The starting design was a 65-residue helical minibinder that had no reliably predicted position on its target, a protein annotated as 30S ribosomal protein S15 from Pelobates (possibly just one domain of it).

Target sequence: MYDYDPVRFGLSPREREGIIELLGLMDPIELNKLARTISGSKRVRRGTGKAPSALTGLDTAIDLILKRTRNAEQLLKRKKVSHEVIFQYLRGKNVRVPDTYKKPDLINNVLKLWGIQIEQ

Starting binder: MSLADLLYQIEYNKAMMEIAQAQGNREAYRYYRREAYRYRYKYYRQRNAKHLRRLLRRYNGEDSQ

Structure prediction before any mutation:
Amino acid sequence: MYDYDPVRFGLSPREREGIIELLGLMDPIELNKLARTISGSKRVRRGTGKAPSALTGLDTAIDLILKRTRNAEQLLKRKKVSHEVIFQYLRGKNVRVPDTYKKPDLINNVLKLWGIQIEQ
Amino acid sequence: MSLADLLYQIEYNKAMMEIAQAQGNREAYRYYRREAYRYRYKYYRQRNAKHLRRLLRRYNGEDSQ
Repeated sequence: MYDYDPVRFGLSPREREGIIELLGLMDPIELNKLARTISGSKRVRRGTGKAPSALTGLDTAIDLILKRTRNAEQLLKRKKVSHEVIFQYLRGKNVRVPDTYKKPDLINNVLKLWGIQIEQ
Repeated sequence: MSLADLLYQIEYNKAMMEIAQAQGNREAYRYYRREAYRYRYKYYRQRNAKHLRRLLRRYNGEDSQ
């Protein structure tokens, strides 16, 4: 009957680009921790081989995160994606928000930005 | 602006933050703090441009002909 596949929940090109830019603002140590948290269910077996030490580079960490992200809002809500990173992303896109905004308000502004730039 | 110029601006504004903090000048501190973050954003955006293009190519199939 139905076969609703969450993988088909996919990110738009605008969302992918925005996520890549936003993650690129993170402290590399925190970005690597986020990538490990998101991929942490993968098995790593001693003596048989193991996933690359997840943190050989920025693009590797971002790629891991993107492969596992089905919903942009859920990624932005994760603890490791700090309100400051989101704030600076918005400022870099010339979206002015009050300094008093908390993370949920900042997320809403990001989602609006990504939705506004999506054309039919 | 080169990556080296952006790094300089980051460090300059961080130094000015410290001066403003020692002076108790909250307005200057907030200004320089935000400028340091703004240049940090520009630095990472420029530094990561190659990685961004490569990742977008992979996901969008831009080079698939």

All structures and binding outcomes here are computed, reflecting predicted interface quality with no experiment behind them. Each mutant was compared with the parent sequence, meaning the best design up to that point, and every change was made in the binder.

## Mutant 1: positions 33, 44 and 47

R33->Q + Y44->K + R47->Q left predicted affinity about the same. All three positions lay in the binder's second helix. The binder could not be placed with confidence before or after, so there were no contacts to interpret, and the starting design remained the parent sequence.

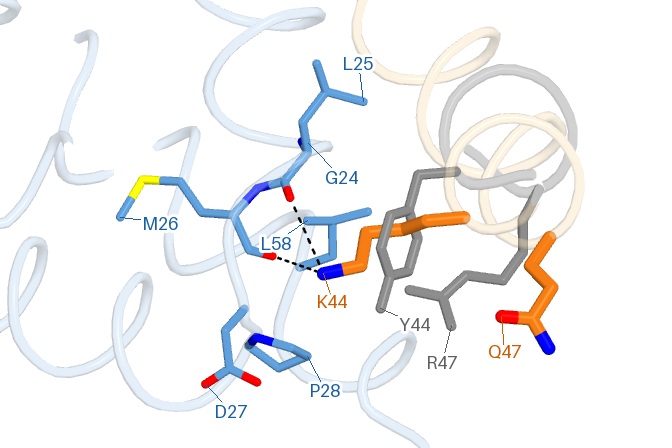
Y44->K and R47->Q near target G24 to P28 and L58, with old side chains in gray, new ones in orange and target residues in blue. Here and below, any dashes link polar atoms that lie close in one sampled model; the text follows the consensus of the predictions, so the two can differ.

## Mutant 2: position 34

R34->D increased predicted affinity and was kept. The binder now took up a defined position, with D34, in the second helix, forming a salt bridge to target R91. Replacing a positive side chain with a negative one plausibly made it easier to approach that arginine.

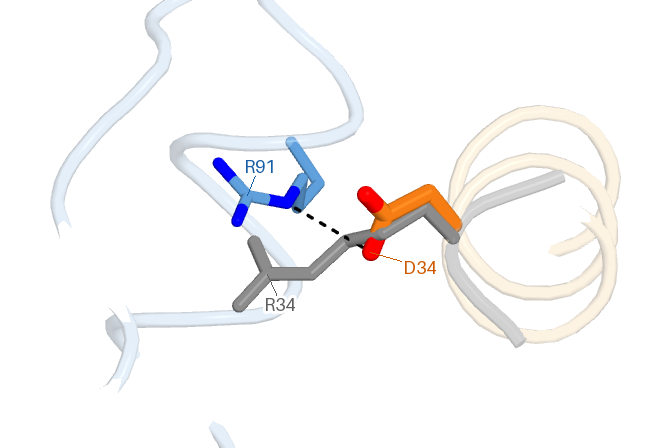
R34->D beside target R91, with the old binder laid onto the new pose.

## Mutant 3: positions 34, 37 and 41

D34->R + Y37->S + Y41->A was superior by the score and became the parent sequence, even though it undid the previous change.

The binder shifted on the target. The restored R34 lay against target F87 and formed salt bridges with E84 and D99. Binder Y37 had rested on target F87, Q88 and R91, whereas S37 hydrogen-bonded to E84 and Q88. Binder Y41 had reached target E21, L25, Y89, G92 and K93, while A41 touched only Q88. Elsewhere, binder Y44 settled onto target M26, D27 and P28, and binder R33 left both a salt bridge with D99 and an unfavorable approach to R91.

Removing two bulky rings may have let the helix sit where arginine suited position 34, but no change was tested alone.

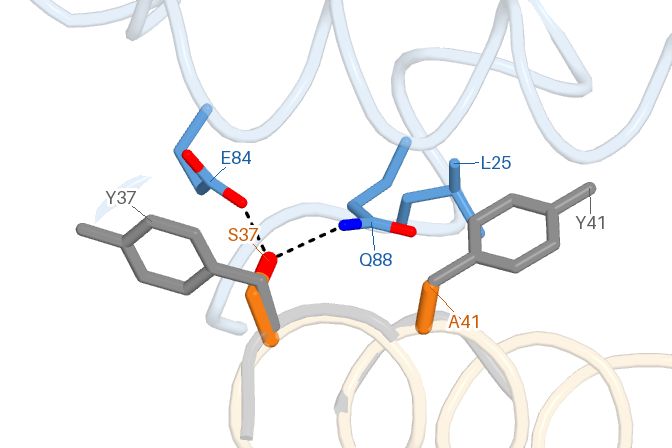
Y41->A and Y37->S with target L25, E84 and Q88, the old binder overlaid on the new pose.

## Mutant 4: positions 27 and 56

E27->A + L56->M was expected to be a stronger binder, and both changes were carried forward. Binder L56 had touched target E17 and I20, and the longer, flexible methionine also reached E21 on the same helix. That could explain the gain, although position 27, which had no lasting target contact in either form, may have contributed indirectly.

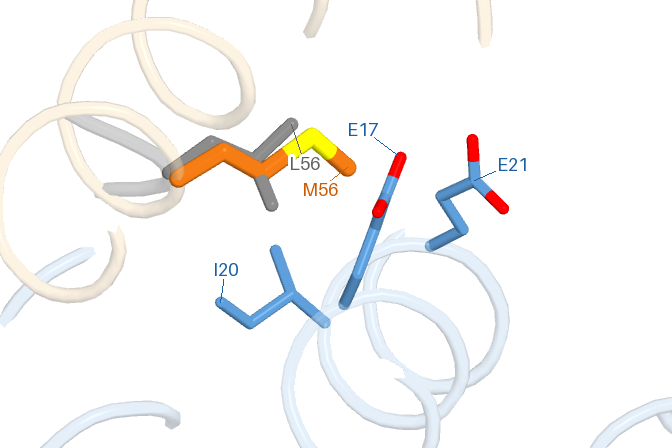
L56->M with target E17, I20 and E21.

## Mutant 5: positions 38 and 44

With R38->Y + Y44->F, predicted affinity decreased, and the parent sequence stood. Binder Y38 relieved a like-charge approach to target R91 and lay against Q88 and R91, while F44 covered the same target stretch as the tyrosine had, L25 to P28. Neither looked harmful locally. However, binder N48 lost its hydrogen bond to the backbone of target G24, which may have outweighed a new backbone hydrogen bond between binder R34 and target Q88.

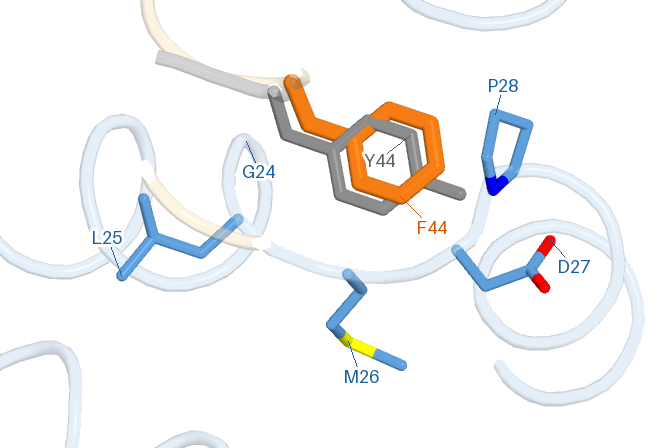
Y44->F beside target G24, L25, M26, D27 and P28.

## Mutant 6: position 37

S37->N was inferior by the score and was dropped. The serine had hydrogen-bonded to target E84 and touched Q88. Asparagine still touched E84 but did neither of those things, and binder R34 also lost its packing against E84. The short hydroxyl apparently fitted this spot better than a longer amide.

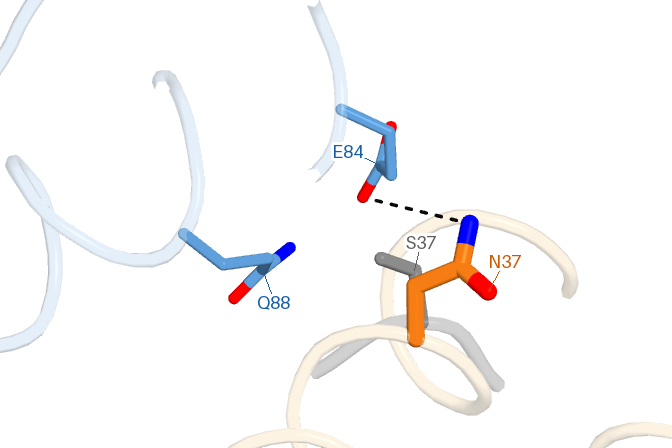
S37->N with target E84 and Q88.

## Mutant 7: positions 38, 44, 48 and 51

R38->Y + Y44->F + N48->G + H51->T raised predicted affinity, and all four changes entered the parent sequence.

Y38 and F44 made the same contacts as in mutant 5. G48 gave up the asparagine's hydrogen bond to target G24 and only grazed L58, while T51 stayed against target L58 and D59 without the histidine's hydrogen bond to D59. In return, binder R45 formed a backbone-to-backbone hydrogen bond with target G24, binder L52 reached L58, and binder R34 again gained its backbone bond to Q88.

Since mutant 5 differed only at positions 48 and 51, that pair of changes turned a loss into a gain, perhaps because smaller residues let the helix lie closer. Their separate effects were not resolved.

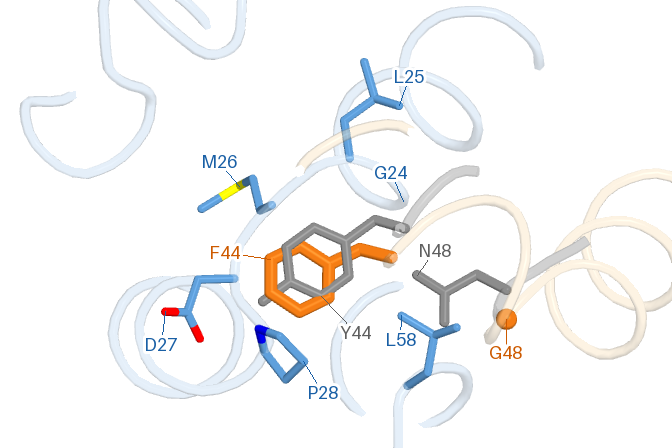
Y44->F and N48->G with target G24 to P28 and L58.

## Mutant 8: positions 34 and 51

R34->P + T51->F was expected to be a far weaker binder and was discarded. No dependable placement remained. Proline could not replace the arginine's salt bridges to target E84 and D99, and it tends to break helices. Phenylalanine may also have been too bulky where threonine had met target L58 and D59. Either could have been responsible.

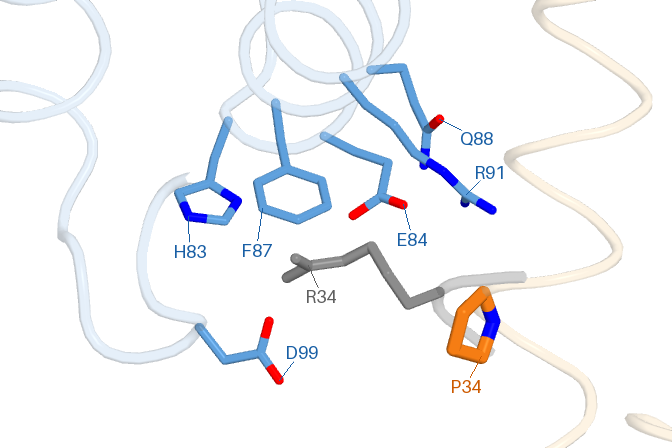
R34->P with target E84, F87, Q88 and D99.

## Mutant 9: position 35

Predicted affinity fell with E35->Q, so the glutamate stayed. Its salt bridge with target R91 became a hydrogen bond, and binder Y38 lost contact with target Q88. Glutamine is nearly the same size as glutamate but neutral, which suggests that the negative charge itself was useful.

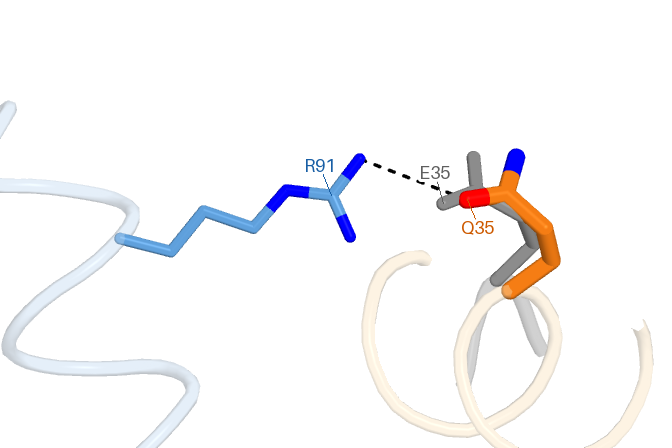
E35->Q beside target R91.

## Mutant 10: positions 45 and 60

R45->Q + N60->D was far inferior by the score and was not kept. Q45 preserved the backbone bond to target G24 and the contact with L25, and position 60 had no steady partner before or after. Binder R40 did lose its salt bridge to target D27. Both changes made the binder less positive near an acidic surface, which may have mattered, but the contacts did not fully explain so large a drop.

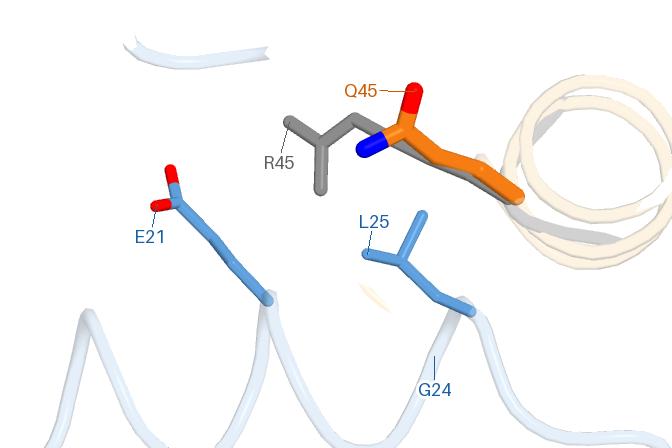
R45->Q with target E21, G24 and L25.

## Mutant 11: positions 34, 35 and 51

R34->K + E35->D + T51->S sharply decreased predicted affinity, leaving the parent sequence in place. K34 kept the salt bridge to target E84 but lost D99, F87 and Q88. The shorter D35 hardly reached target R91, and S51, lacking threonine's methyl group, kept D59 but lost L58. Binder F44 also came away from target L25. Each conservative swap gave up some contact, and the losses probably added up.

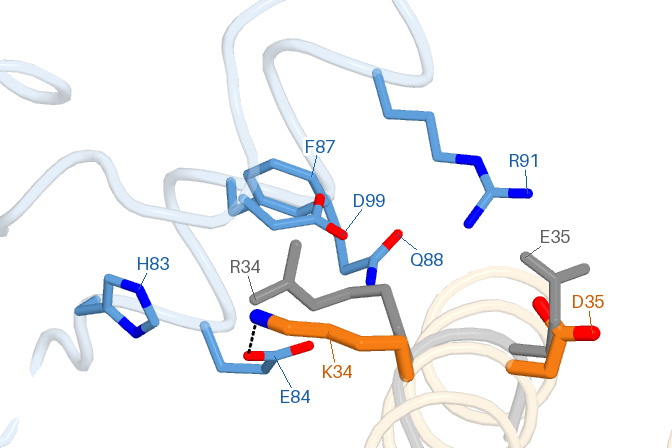
R34->K and E35->D with target E84, F87, Q88, R91 and D99.

## Mutant 12: positions 35 and 58

E35->Q + R58->H gave a weaker predicted binder and was set aside. Q35 again traded the salt bridge with target R91 for a hydrogen bond. Binder R58 had paired with target D63, whereas the shorter, mostly neutral histidine found no stable partner. Because E35->Q was already unfavorable alone, the cost of the histidine remained uncertain.

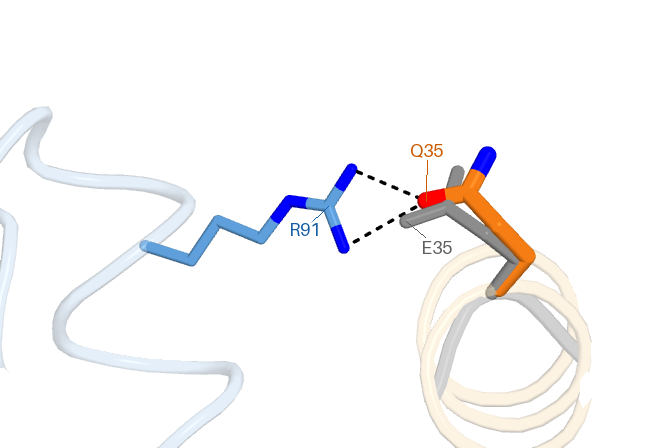
E35->Q shown with target R91.

## Mutant 13: position 44

F44->R lowered predicted affinity and was rejected. Arginine still lay along target L25, M26 and D27, and it added a hydrogen bond to the L25 backbone, but it lost P28. Binder Y38, R40 and R45 also lost interactions with target Q88, D27 and G24, respectively. The flat ring may have helped hold this whole length of helix in position.

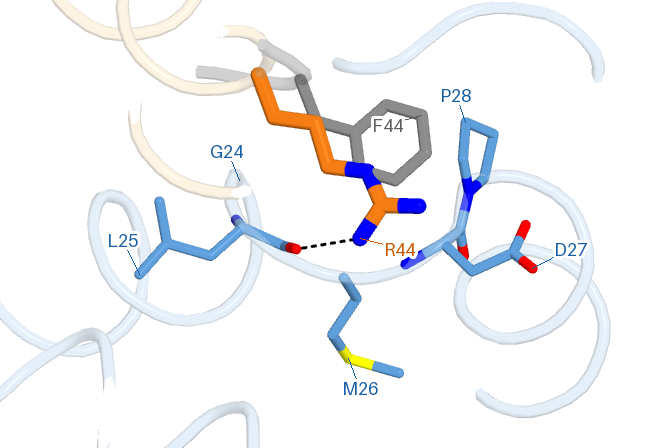
F44->R beside target G24 to P28.

## Mutant 14: positions 45, 51 and 59

R45->H + T51->H + Y59->W scored as far inferior and went no further. The binder could no longer be placed reliably. In the parent sequence, Y59 had nestled against target R16, I20 and L66 and hydrogen-bonded to D63. Tryptophan is larger and lacks that hydroxyl, so it may have fitted poorly, though the histidines could also have disturbed the contacts at target G24 and L25 or at L58 and D59.

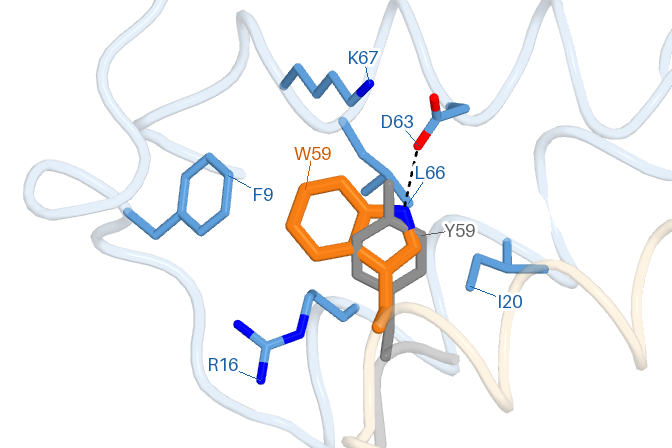
Y59->W with target R16, I20, D63 and L66.

## Mutant 15: positions 34, 35 and 54

For R34->K + E35->I + R54->Y, predicted affinity dropped steeply, and the parent sequence was retained. The original residues had formed salt bridges with target E84 and D99, with R91, and with D59, respectively. Isoleucine and tyrosine could not supply those charges, a likely reason for the drop, but the mutant's placement was too uncertain to show new contacts.

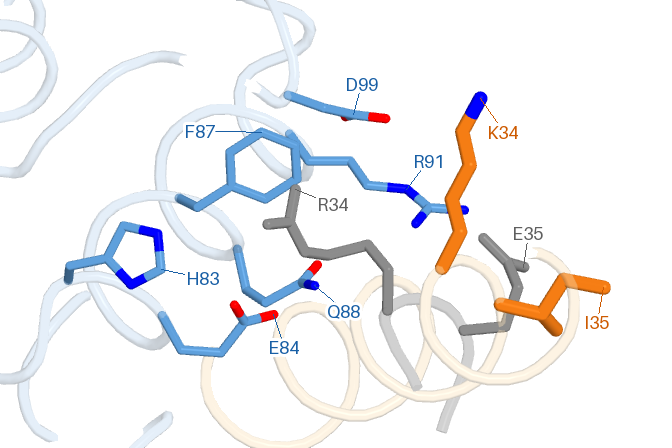
R34->K and E35->I near target E84, R91 and D99, with the mutant laid onto the earlier design's pose.

## Mutant 16: positions 34, 52 and 59

R34->Y + L52->F + Y59->L was expected to bind much more weakly and was not carried forward. It too lacked a trustworthy binding position. Y34 removed the charge facing target E84 and D99, F52 added bulk where leucine had met target G24 and L58, and L59 had no hydroxyl for target D63. Any of these might have unseated the helix.

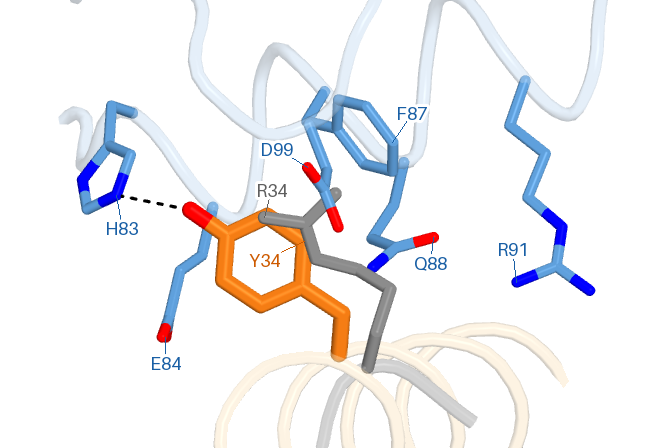
R34->Y with target E84, F87, Q88 and D99.

## Mutant 17: positions 29, 60 and 62

Y29->F + N60->L + E62->P increased predicted affinity and became the parent sequence. Where N60 had made no lasting contact, leucine lay against target P13 and E17, extending the interface at the end of the second helix. Nonpolar contact with a proline ring and the carbon stem of a glutamate is a reasonable explanation. Position 29 and loop position 62 still had no steady target contact, but indirect effects could not be excluded.

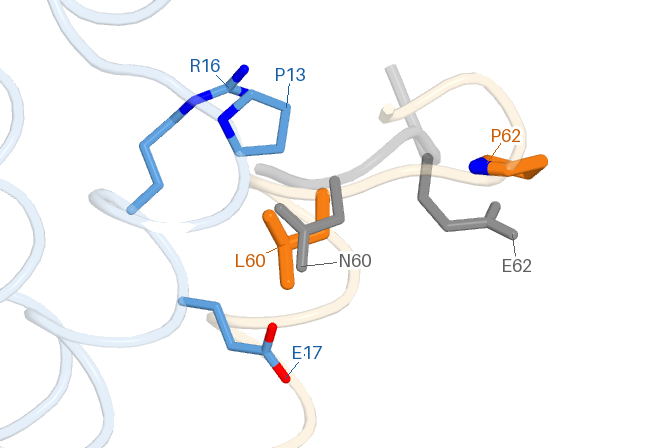
N60->L and E62->P with target P13, R16 and E17.

## Mutant 18: position 52

L52->T came out inferior by the score, so leucine was retained. L52 had rested over target G24, whereas threonine touched I20 instead. Binder A41 gained contact with target Q88, but binder R58 lost a salt bridge to D59. Glycine leaves a hollow on a helix surface, which leucine probably covered better than the short, branched threonine.

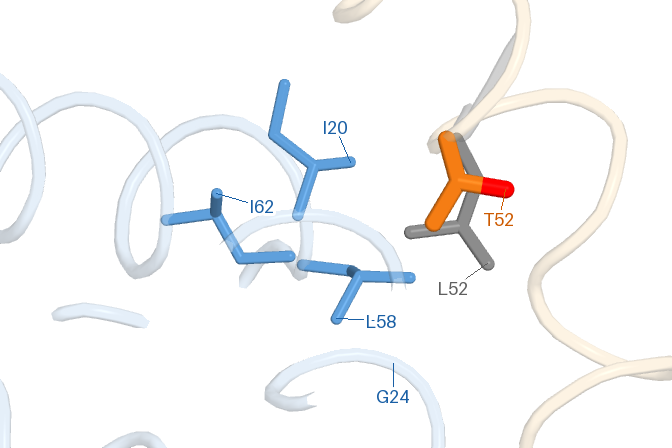
L52->T with target I20, G24, L58 and I62.

## Mutant 19: position 44

F44->M caused a large decrease in predicted affinity and was not adopted. Of the target stretch from L25 to P28, methionine touched only P28. Binder S37 and A41 gained contact with target Q88 as Y38 lost it, while binder R45 lost its backbone bond to G24 and binder R58 its salt bridge to D59. Hydrophobicity alone seemed insufficient here. As with arginine, a flexible chain did not reproduce the ring's coverage.

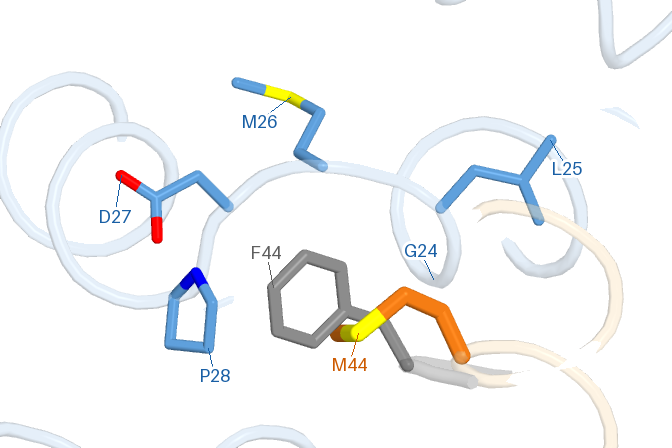
F44->M alongside target G24 to P28.

## The overall best design

The best design was mutant 17, which was far superior to the start by the score and had a confidently predicted interface.

Final binder: MSLADLLYQIEYNKAMMEIAQAQGNRAAFRYYRREASYYRAKYFRQRGAKTLRRLMRRYLGPDSQ

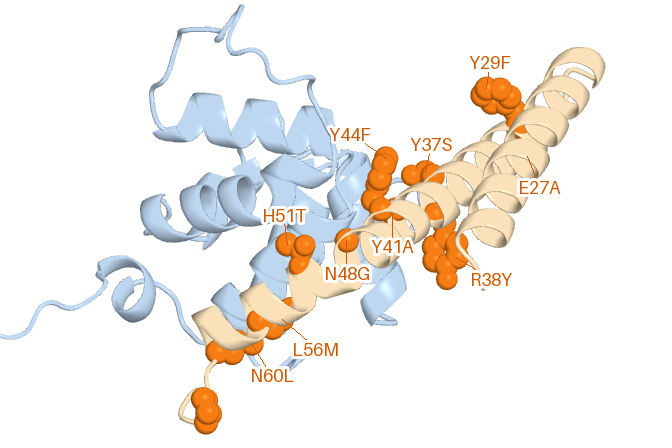
The whole final complex, with the target in pale blue, the binder in pale orange and side chains that differ from the start as orange spheres.

## What this target wants

The predictions favored one long binder helix carrying the interface. At one end, they preferred arginine at 34 to span target E84 and D99, glutamate at 35 to reach R91, and a small hydroxyl at 37 for E84. Binder Y38 lay against target Q88 and R91, though its own benefit was never isolated.

In the middle, they favored an aromatic ring at 44 over target L25 to P28 and leucine at 52 over G24. Small residues at 41, 48 and 51 arrived in favorable combinations. Binder R40 paired with target D27, and the backbone of binder R45 bonded to G24.

At the other end, binder R54 and R58 met the acidic patch of target D59 and D63. Binder L55, M56, Y59 and L60 supplied largely nonpolar contact around target P13, E17, I20, I62 and L66, with Y59 also hydrogen-bonding to D63.

Single changes argued against neutralizing 35, putting asparagine at 37, replacing the ring at 44 with a flexible chain, or putting threonine at 52. With less certainty, because the changes came in groups, the predictions also disfavored proline within the helix, bulky residues at 51, replacing Y59, and giving up the arginines at 34, 45, 54 and 58.